Changing an antibody Fv against a fruit fly phosphatase

The target was the rhodanese domain of Drosophila melanogaster M-phase inducer phosphatase: KVASYRIIDCRYPYEFEGGHIEGAKNLYTTEQILDEFLTVQQTELQQQQNAESGHKRNIIIFHCEFSSERGPKMSRFLRNLDRERNTNAYPALHYPEIYLLHNGYKEFFESHVELCE

The starting antibody Fv was: VH: DVQLQESGPSLVKPSQTLSLTCSVTGDSITKMYLSWIRKFPGNRLEYMGYVLRAGLPIYNPSLKSRISITRDTSKNQYYLDLNSVTTEDTATYYCANSELDYWGQGTLVTVSA VL: DIVLTQSPATLSVTPGNSVSLSCRASQSVDMMLHWYQQKSHESPRLLIKFASQSVSGIPSRFSGSGSGTDFTLSINSVETEDFGMYFCQQNDELPYTFGGGTKLEIK

Predicted structure:
Amino acid sequence: KVASYRIIDCRYPYEFEGGHIEGAKNLYTTEQILDEFLTVQQTELQQQQNAESGHKRNIIIFHCEFSSERGPKMSRFLRNLDRERNTNAYPALHYPEIYLLHNGYKEFFESHVELCE
Amino acid sequence: DVQLQESGPSLVKPSQTLSLTCSVTGDSITKMYLSWIRKFPGNRLEYMGYVLRAGLPIYNPSLKSRISITRDTSKNQYYLDLNSVTTEDTATYYCANSELDYWGQGTLVTVSA
Amino acid sequence: DIVLTQSPATLSVTPGNSVSLSCRASQSVDMMLHWYQQKSHESPRLLIKFASQSVSGIPSRFSGSGSGTDFTLSINSVETEDFGMYFCQQNDELPYTFGGGTKLEIK
Repeated sequence: KVASYRIIDCRYPYEFEGGHIEGAKNLYTTEQILDEFLTVQQTELQQQQNAESGHKRNIIIFHCEFSSERGPKMSRFLRNLDRERNTNAYPALHYPEIYLLHNGYKEFFESHVELCE
Repeated sequence: DVQLQESGPSLVKPSQTLSLTCSVTGDSITKMYLSWIRKFPGNRLEYMGYVLRAGLPIYNPSLKSRISITRDTSKNQYYLDLNSVTTEDTATYYCANSELDYWGQGTLVTVSA
Repeated sequence: DIVLTQSPATLSVTPGNSVSLSCRASQSVDMMLHWYQQKSHESPRLLIKFASQSVSGIPSRFSGSGSGTDFTLSINSVETEDFGMYFCQQNDELPYTFGGGTKLEIK
């Protein structure tokens, strides 16, 4: 049961502009990850969504071209900083479910071209 | 086109606060990532800090609690405060967008007794 | 912090000849390495982004190559307007950093 999902394309802008998964957002710097997920406004919004979702899941999917380097790097950055900012609250995270798209955009495009734009 | 312009005093005494303004025209600062960068004598460049589109400042750890970057969206301006300056803070100060393709003209600030 | 080491510190060249400028990172920055030119009394100008990607309005004699830790800016057939300082800059890991610069001067 999924309440929401977000697809984060960590490829460089010129790769993203050449084709990407429908609905994906291009975030390729740690600065952009901070702005998207980790401002006070964004973490407060996410806390409300987590409380309202109950048993439903809010997931984030990261990828790059093959999901071997930049995707894992950006996802770890988000997880590590989410943990740092929650050390004193309790073991909870604002973004508890972060996943990597297996084999990246290349395999997704080859298998699901109709979901790409 | 986006234009950035720094303003503020050209001379500051040691132990005082250096205060600069970056005025932006051509787009809203709420849509931009803005940076303060300085160039020391001898041509060394240093990123001082950044402001995210949502207004969160991120500072270079080397400047720790001495630096403050704020903004006023109604004036479309960013502000830099650097506390407790020494002669080592003498530099040309720039504001720029985070992609560094729009830079202000730079303003030389001398810290001297 | 990621240290960017530029070499040589000064490069003397006769107009018409070609040059290469080196930037080496203390750890991989992938392709998040950008090149800037700064002439006397001017603000820096972006020349190359993402190691090798062209920038609108920049002459084609400027090109970049490399990835990871070793990067090169090439200037084919240097012109008199090209003399000045050249900096590399990384935005892969906070805090973002610049190299120490290479001065390109007339021989």

We'll number residues sequentially along each chain, without an antibody scheme. On one side of the site, the heavy-chain loops met a target helix bearing Glu31, Leu34 and Asp35. On the other, the light-chain loops met the target's aromatic Tyr12, Tyr14 and Tyr28 and its basic Arg70 and Lys73. Each round began from the best design so far, the parent sequence. All the structures and effects on binding were computed, and none was measured.

1. In the heavy-chain Arg53Tyr + Leu56Thr variant, predicted binding was weaker than in the parent sequence. Arg53, in CDR-H2, had held the target's Asp35 through a salt bridge and a backbone hydrogen bond, while Leu56 only grazed the target's Thr39 and Arg85. The variant could not be placed reliably. Losing the positive charge was a plausible cause, though the two changes were not separated.

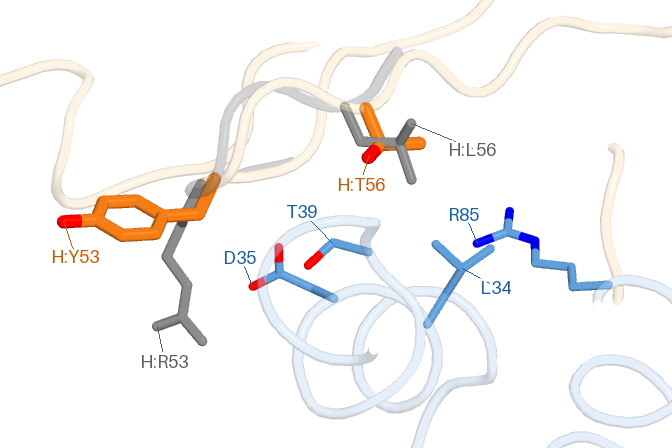
Heavy-chain Arg53Tyr + Leu56Thr, with old side chains gray, new ones orange, and target Leu34, Asp35, Thr39 and Arg85 blue. Throughout, dashed lines are the polar contacts of just the one model drawn; the text counts only contacts that most of the models share.

2. Heavy-chain Leu52His was classed by the prediction as strongly affinity-reducing. The leucine had rested against Glu31, Leu34 and Asp35 of the target helix. No dependable structure emerged with histidine, but a flat, polar ring was probably a poor substitute for that hydrophobic packing.

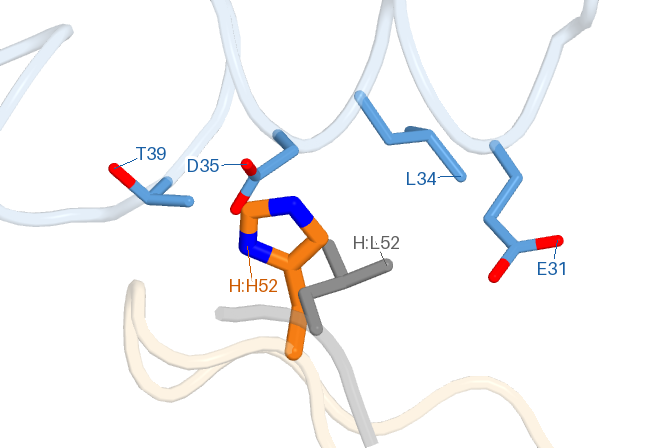
Heavy-chain Leu52His, overlaid on the parent's pose, with target Glu31, Leu34, Asp35 and Thr39.

3. For light-chain Met32Val + Leu94Asn, binding was expected to be weaker than the parent's. Met32, in CDR-L1, had lain against the target's Tyr12, Tyr28 and Arg70, and Leu94, in CDR-L3, had brushed its Thr30 and Leu34. The new contacts were uncertain. Valine may have been too short, or asparagine too polar.

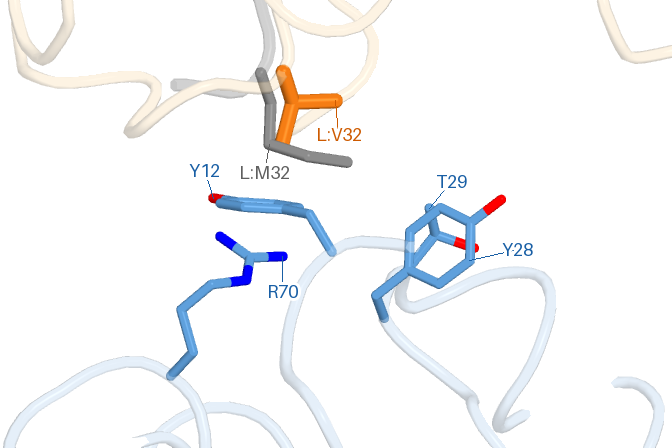
Light-chain Met32Val with target Tyr12, Tyr28, Thr29 and Arg70.

4. In predicted binding, heavy-chain Ser98Tyr + light-chain Met31Tyr was a step backward. The serine, in CDR-H3, had just reached the target's Glu31, while the methionine had given the target's Tyr12 both packing and a backbone hydrogen bond. Either new ring might have crowded the interface, but there was no trustworthy pose to show it.

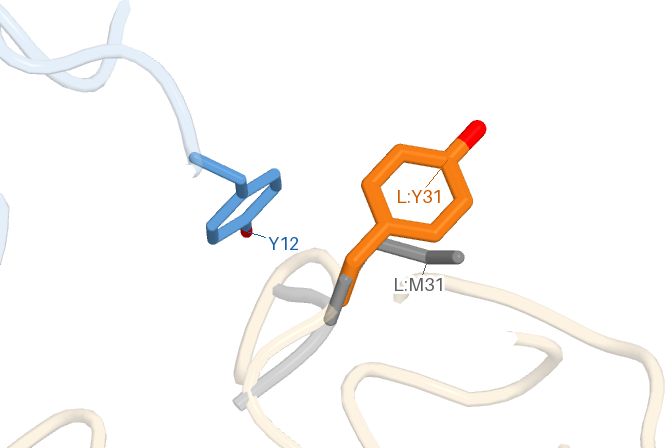
Light-chain Met31Tyr beside target Tyr12.

5. In the light-chain Phe50Val variant, modelled binding was far weaker than in the parent. This CDR-L2 phenylalanine had covered the target's Tyr12, Pro13, Tyr14 and Tyr28. The variant's position was unresolved, but such a cluster of rings generally suits a broad aromatic face, which valine could not offer.

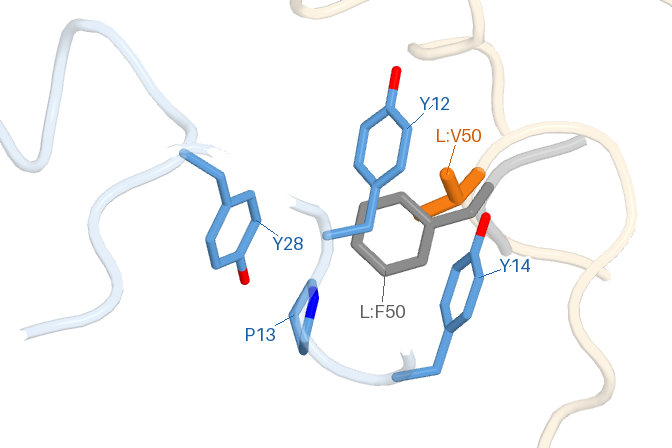
Light-chain Phe50Val, overlaid on the parent's pose, with target Tyr12, Pro13, Tyr14 and Tyr28.

6. Heavy-chain Tyr33Arg + light-chain Met31Gly was predicted to be affinity-enhancing, and it replaced the starting design as the parent sequence. In CDR-H1, the tyrosine had touched the target's Glu31, Gln32 and Asp35 and hydrogen-bonded to Asp35. Arginine stayed against that glutamate and made a salt bridge with the aspartate, a natural match for an acidic helix. Glycine gave up the packing on the target's Tyr12 but kept the backbone hydrogen bond. Elsewhere, heavy-chain Ser98 gained a hydrogen bond to target Glu31, and light-chain Asp30 a salt bridge with target Lys73. Neither change could take the credit alone.

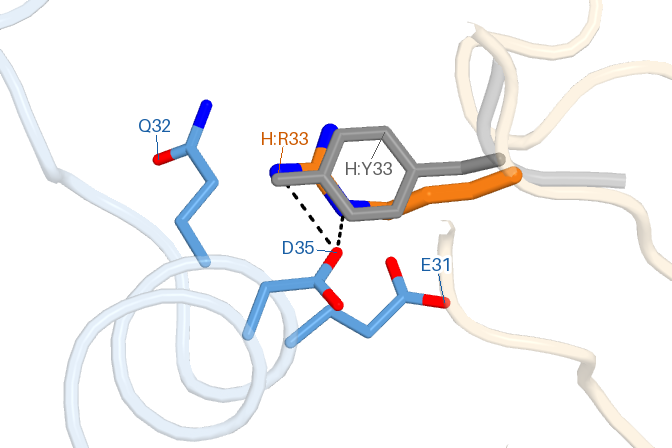
Heavy-chain Tyr33Arg with target Glu31, Gln32 and Asp35.

7. For heavy-chain Arg33Asn + Leu52His, expected binding was far below the parent's. Neutral asparagine could not preserve the salt bridge to the target's Asp35, and histidine again replaced the leucine lying on the helix. No reliable pose resulted. Because histidine alone had already been so costly, the asparagine's share remained unknown.

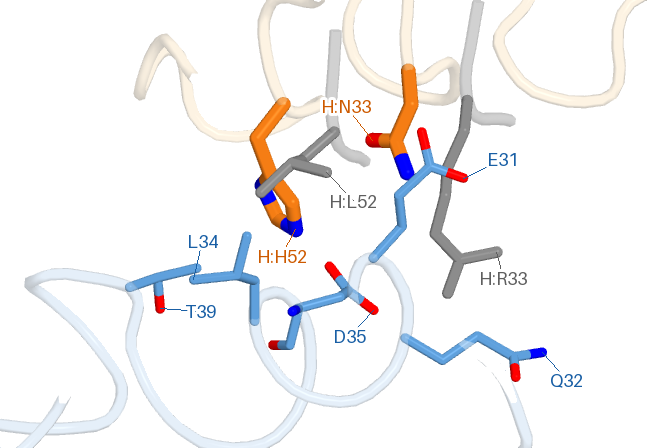
Heavy-chain Arg33Asn + Leu52His with target Glu31, Gln32, Leu34, Asp35 and Thr39.

8. Light-chain Tyr96Trp was a large step backward in computed binding. The CDR-L3 tyrosine had hydrogen-bonded to the target's Glu31. Tryptophan is bulkier and has no hydroxyl, so it may have broken that bond or failed to fit, although its contacts could not be established.

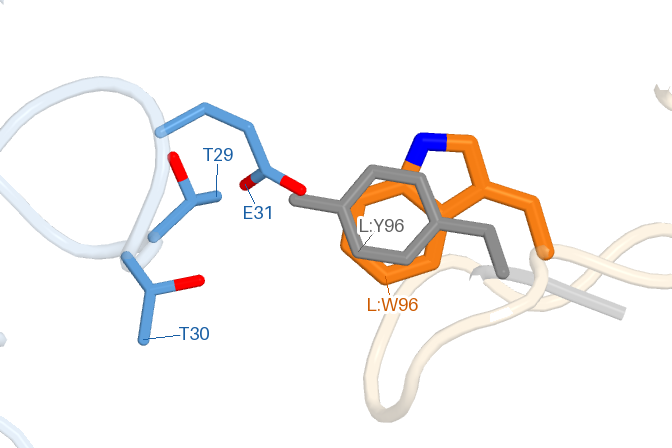
Light-chain Tyr96Trp with target Thr29, Thr30 and Glu31.

9. In the heavy-chain Leu56Glu variant, predicted binding was stronger than in the parent, and the change was carried forward. Leucine had scarcely reached the target's Arg85. Glutamate formed a salt bridge with it, leaned on the target's Thr39 and hydrogen-bonded to the backbone of its Val40. This change came alone, so the gain was its own, presumably because a carboxylate found partners that leucine could not use. Heavy-chain Arg53 also came close to the target's Lys25, a possible source of repulsion.

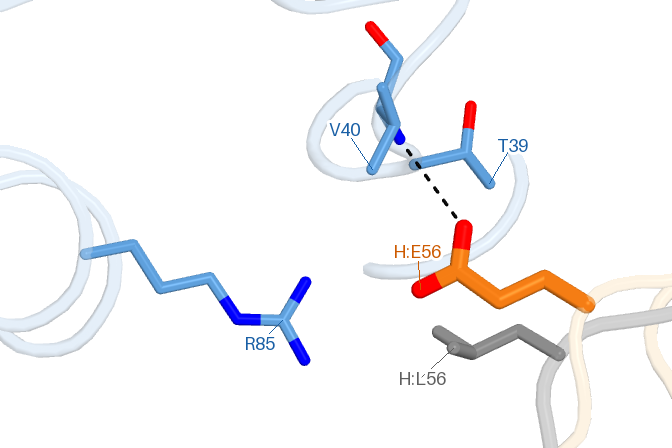
Heavy-chain Leu56Glu with target Thr39, Val40 and Arg85.

10. Light-chain Asp30Glu + Met32Leu was computed to be affinity-enhancing and became the parent sequence. Glutamate kept the salt bridge to the target's Arg70, lost the one to its Lys73, and stayed near its like-charged Glu69. Leucine met the target's Tyr12, Tyr28 and Arg70, just as methionine had. Those contacts did not explain the gain. A small shift in fit might have, since heavy-chain Leu52 and Ala54 now reached the target's Thr39 and Gln41, respectively.

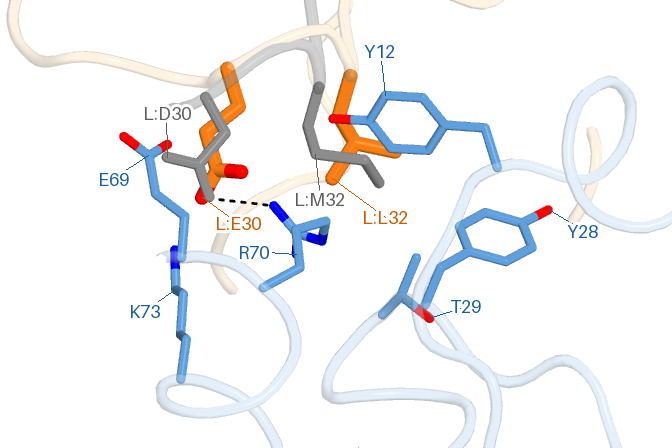
Light-chain Asp30Glu + Met32Leu with target Tyr12, Tyr28, Glu69, Arg70 and Lys73.

11. For heavy-chain Arg33Trp + Leu52Tyr + Ile58Lys + light-chain Glu30Thr, binding was expected to be far weaker than the parent's. The changes removed the arginine's salt bridges to target Glu31 and Asp35, and the glutamate's to target Arg70. They also put a large ring where leucine had met the helix, and a charge where isoleucine had skimmed the target's Leu34. Without a credible pose, we could not apportion the loss.

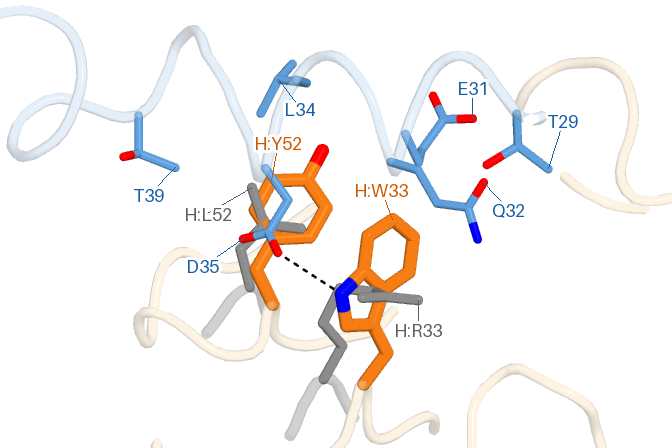
Heavy-chain Arg33Trp + Leu52Tyr with target Glu31, Gln32, Leu34, Asp35 and Thr39.

12. In predicted binding, heavy-chain Met32Gln + Pro57Ala was neither a clear gain nor a clear loss, so the parent stayed. Neither position made lasting contact with the target before or after, which fitted the outcome. Heavy-chain Glu56 lost its packing against the target's Thr39 at no evident cost.

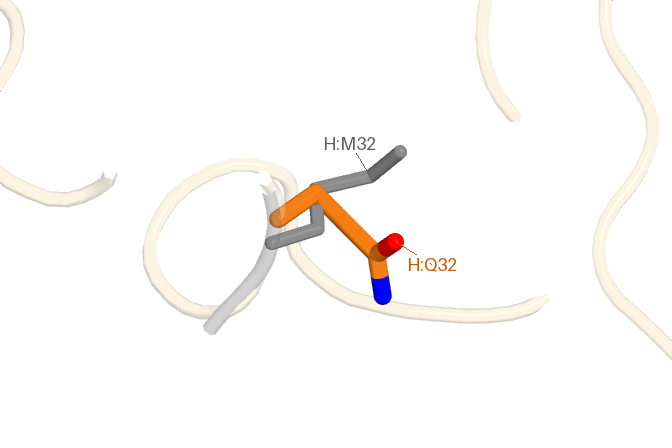
Heavy-chain Met32Gln, with no target residue near enough to draw.

13. In the light-chain Phe50Tyr + Tyr96Phe variant, modelled binding was weaker than in the parent. The new tyrosine kept the contacts with the aromatic patch and added a hydrogen bond to the target's Tyr28. The new phenylalanine still lay against the target's Glu31 but could no longer hydrogen-bond to it. Light-chain Leu32 and Leu94 gained packing on target Thr29 and Glu31, respectively. Together with round 8, this suggested that the hydroxyl of light-chain Tyr96 mattered, though the other change could also have contributed.

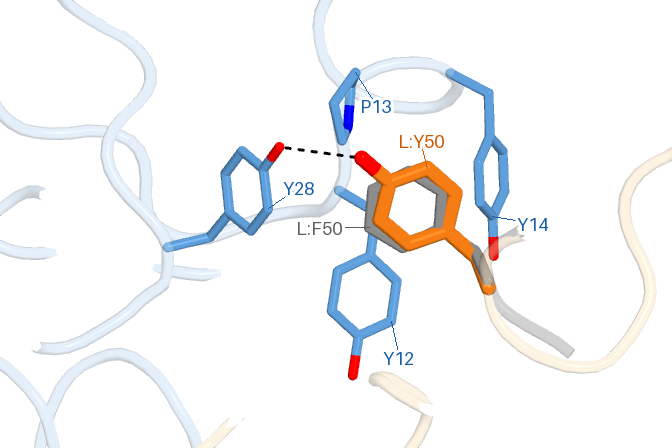
Light-chain Phe50Tyr with target Tyr12, Pro13, Tyr14 and Tyr28.

14. Heavy-chain Lys31Arg + Leu34Trp + light-chain Glu93Ser + Pro95Ile was predicted to be affinity-enhancing, and all four changes were kept. None of these positions had steadily contacted the target, and afterward only the serine brushed its Thr30. However, light-chain Leu94 now settled against the target's Thr30, Glu31 and Leu34, while light-chain Tyr96 lost its packing on that glutamate but kept the hydrogen bond. Replacing the leucine's two neighbours may have reshaped CDR-L3, although the heavy-chain changes could also have acted indirectly.

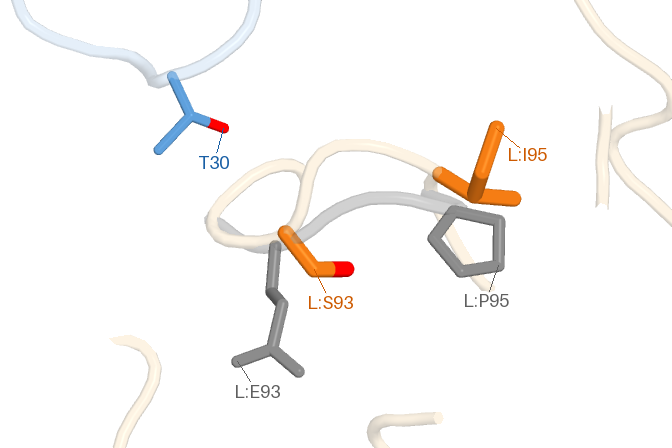
Light-chain Glu93Ser + Pro95Ile with target Thr30.

15. For heavy-chain Ile58Val, expected binding was about on par with the parent's, and the change was not kept. Isoleucine had packed against the target's Leu34, whereas the shorter valine only grazed it. That bit of packing apparently counted for little.

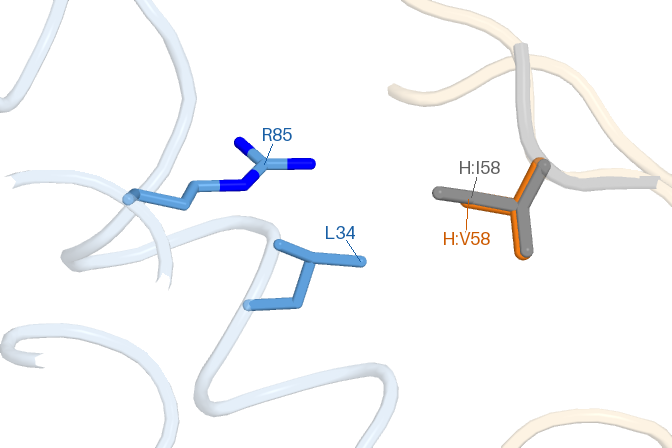
Heavy-chain Ile58Val with target Leu34 and Arg85.

The best design came from round 14 and also carried the changes of rounds 6, 9 and 10. It was predicted to bind far better than the start, with moderate confidence in the modelled interface.

Its sequence was: VH: DVQLQESGPSLVKPSQTLSLTCSVTGDSITRMRWSWIRKFPGNRLEYMGYVLRAGEPIYNPSLKSRISITRDTSKNQYYLDLNSVTTEDTATYYCANSELDYWGQGTLVTVSA VL: DIVLTQSPATLSVTPGNSVSLSCRASQSVEGLLHWYQQKSHESPRLLIKFASQSVSGIPSRFSGSGSGTDFTLSINSVETEDFGMYFCQQNDSLIYTFGGGTKLEIK

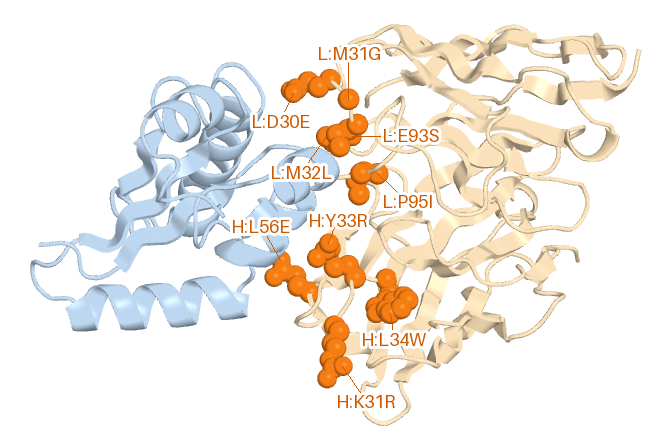
The final complex, with the target pale blue, the binder pale orange and side chains that differ from the start as orange spheres.

So what did this target want? Along its acidic helix, the predictions favored arginines at heavy-chain 33 and 53, leucines at heavy-chain 52 and light-chain 94, and hydrogen bonds to target Glu31 from light-chain Tyr96 and heavy-chain Ser98. The one gain traced to a single change was glutamate at heavy-chain 56, facing target Arg85. At the target's tyrosine patch, they favored an aromatic ring at light-chain 50 and leucine at light-chain 32, with glycine sufficient at light-chain 31. Acidic residues at light-chain 30 and 92 complemented the target's Arg70 and Lys73.

The predictions argued most clearly against histidine at heavy-chain 52, valine at light-chain 50 and tryptophan at light-chain 96. Less directly, they argued against removing the charges and the hydroxyl that paired with the target's charged residues.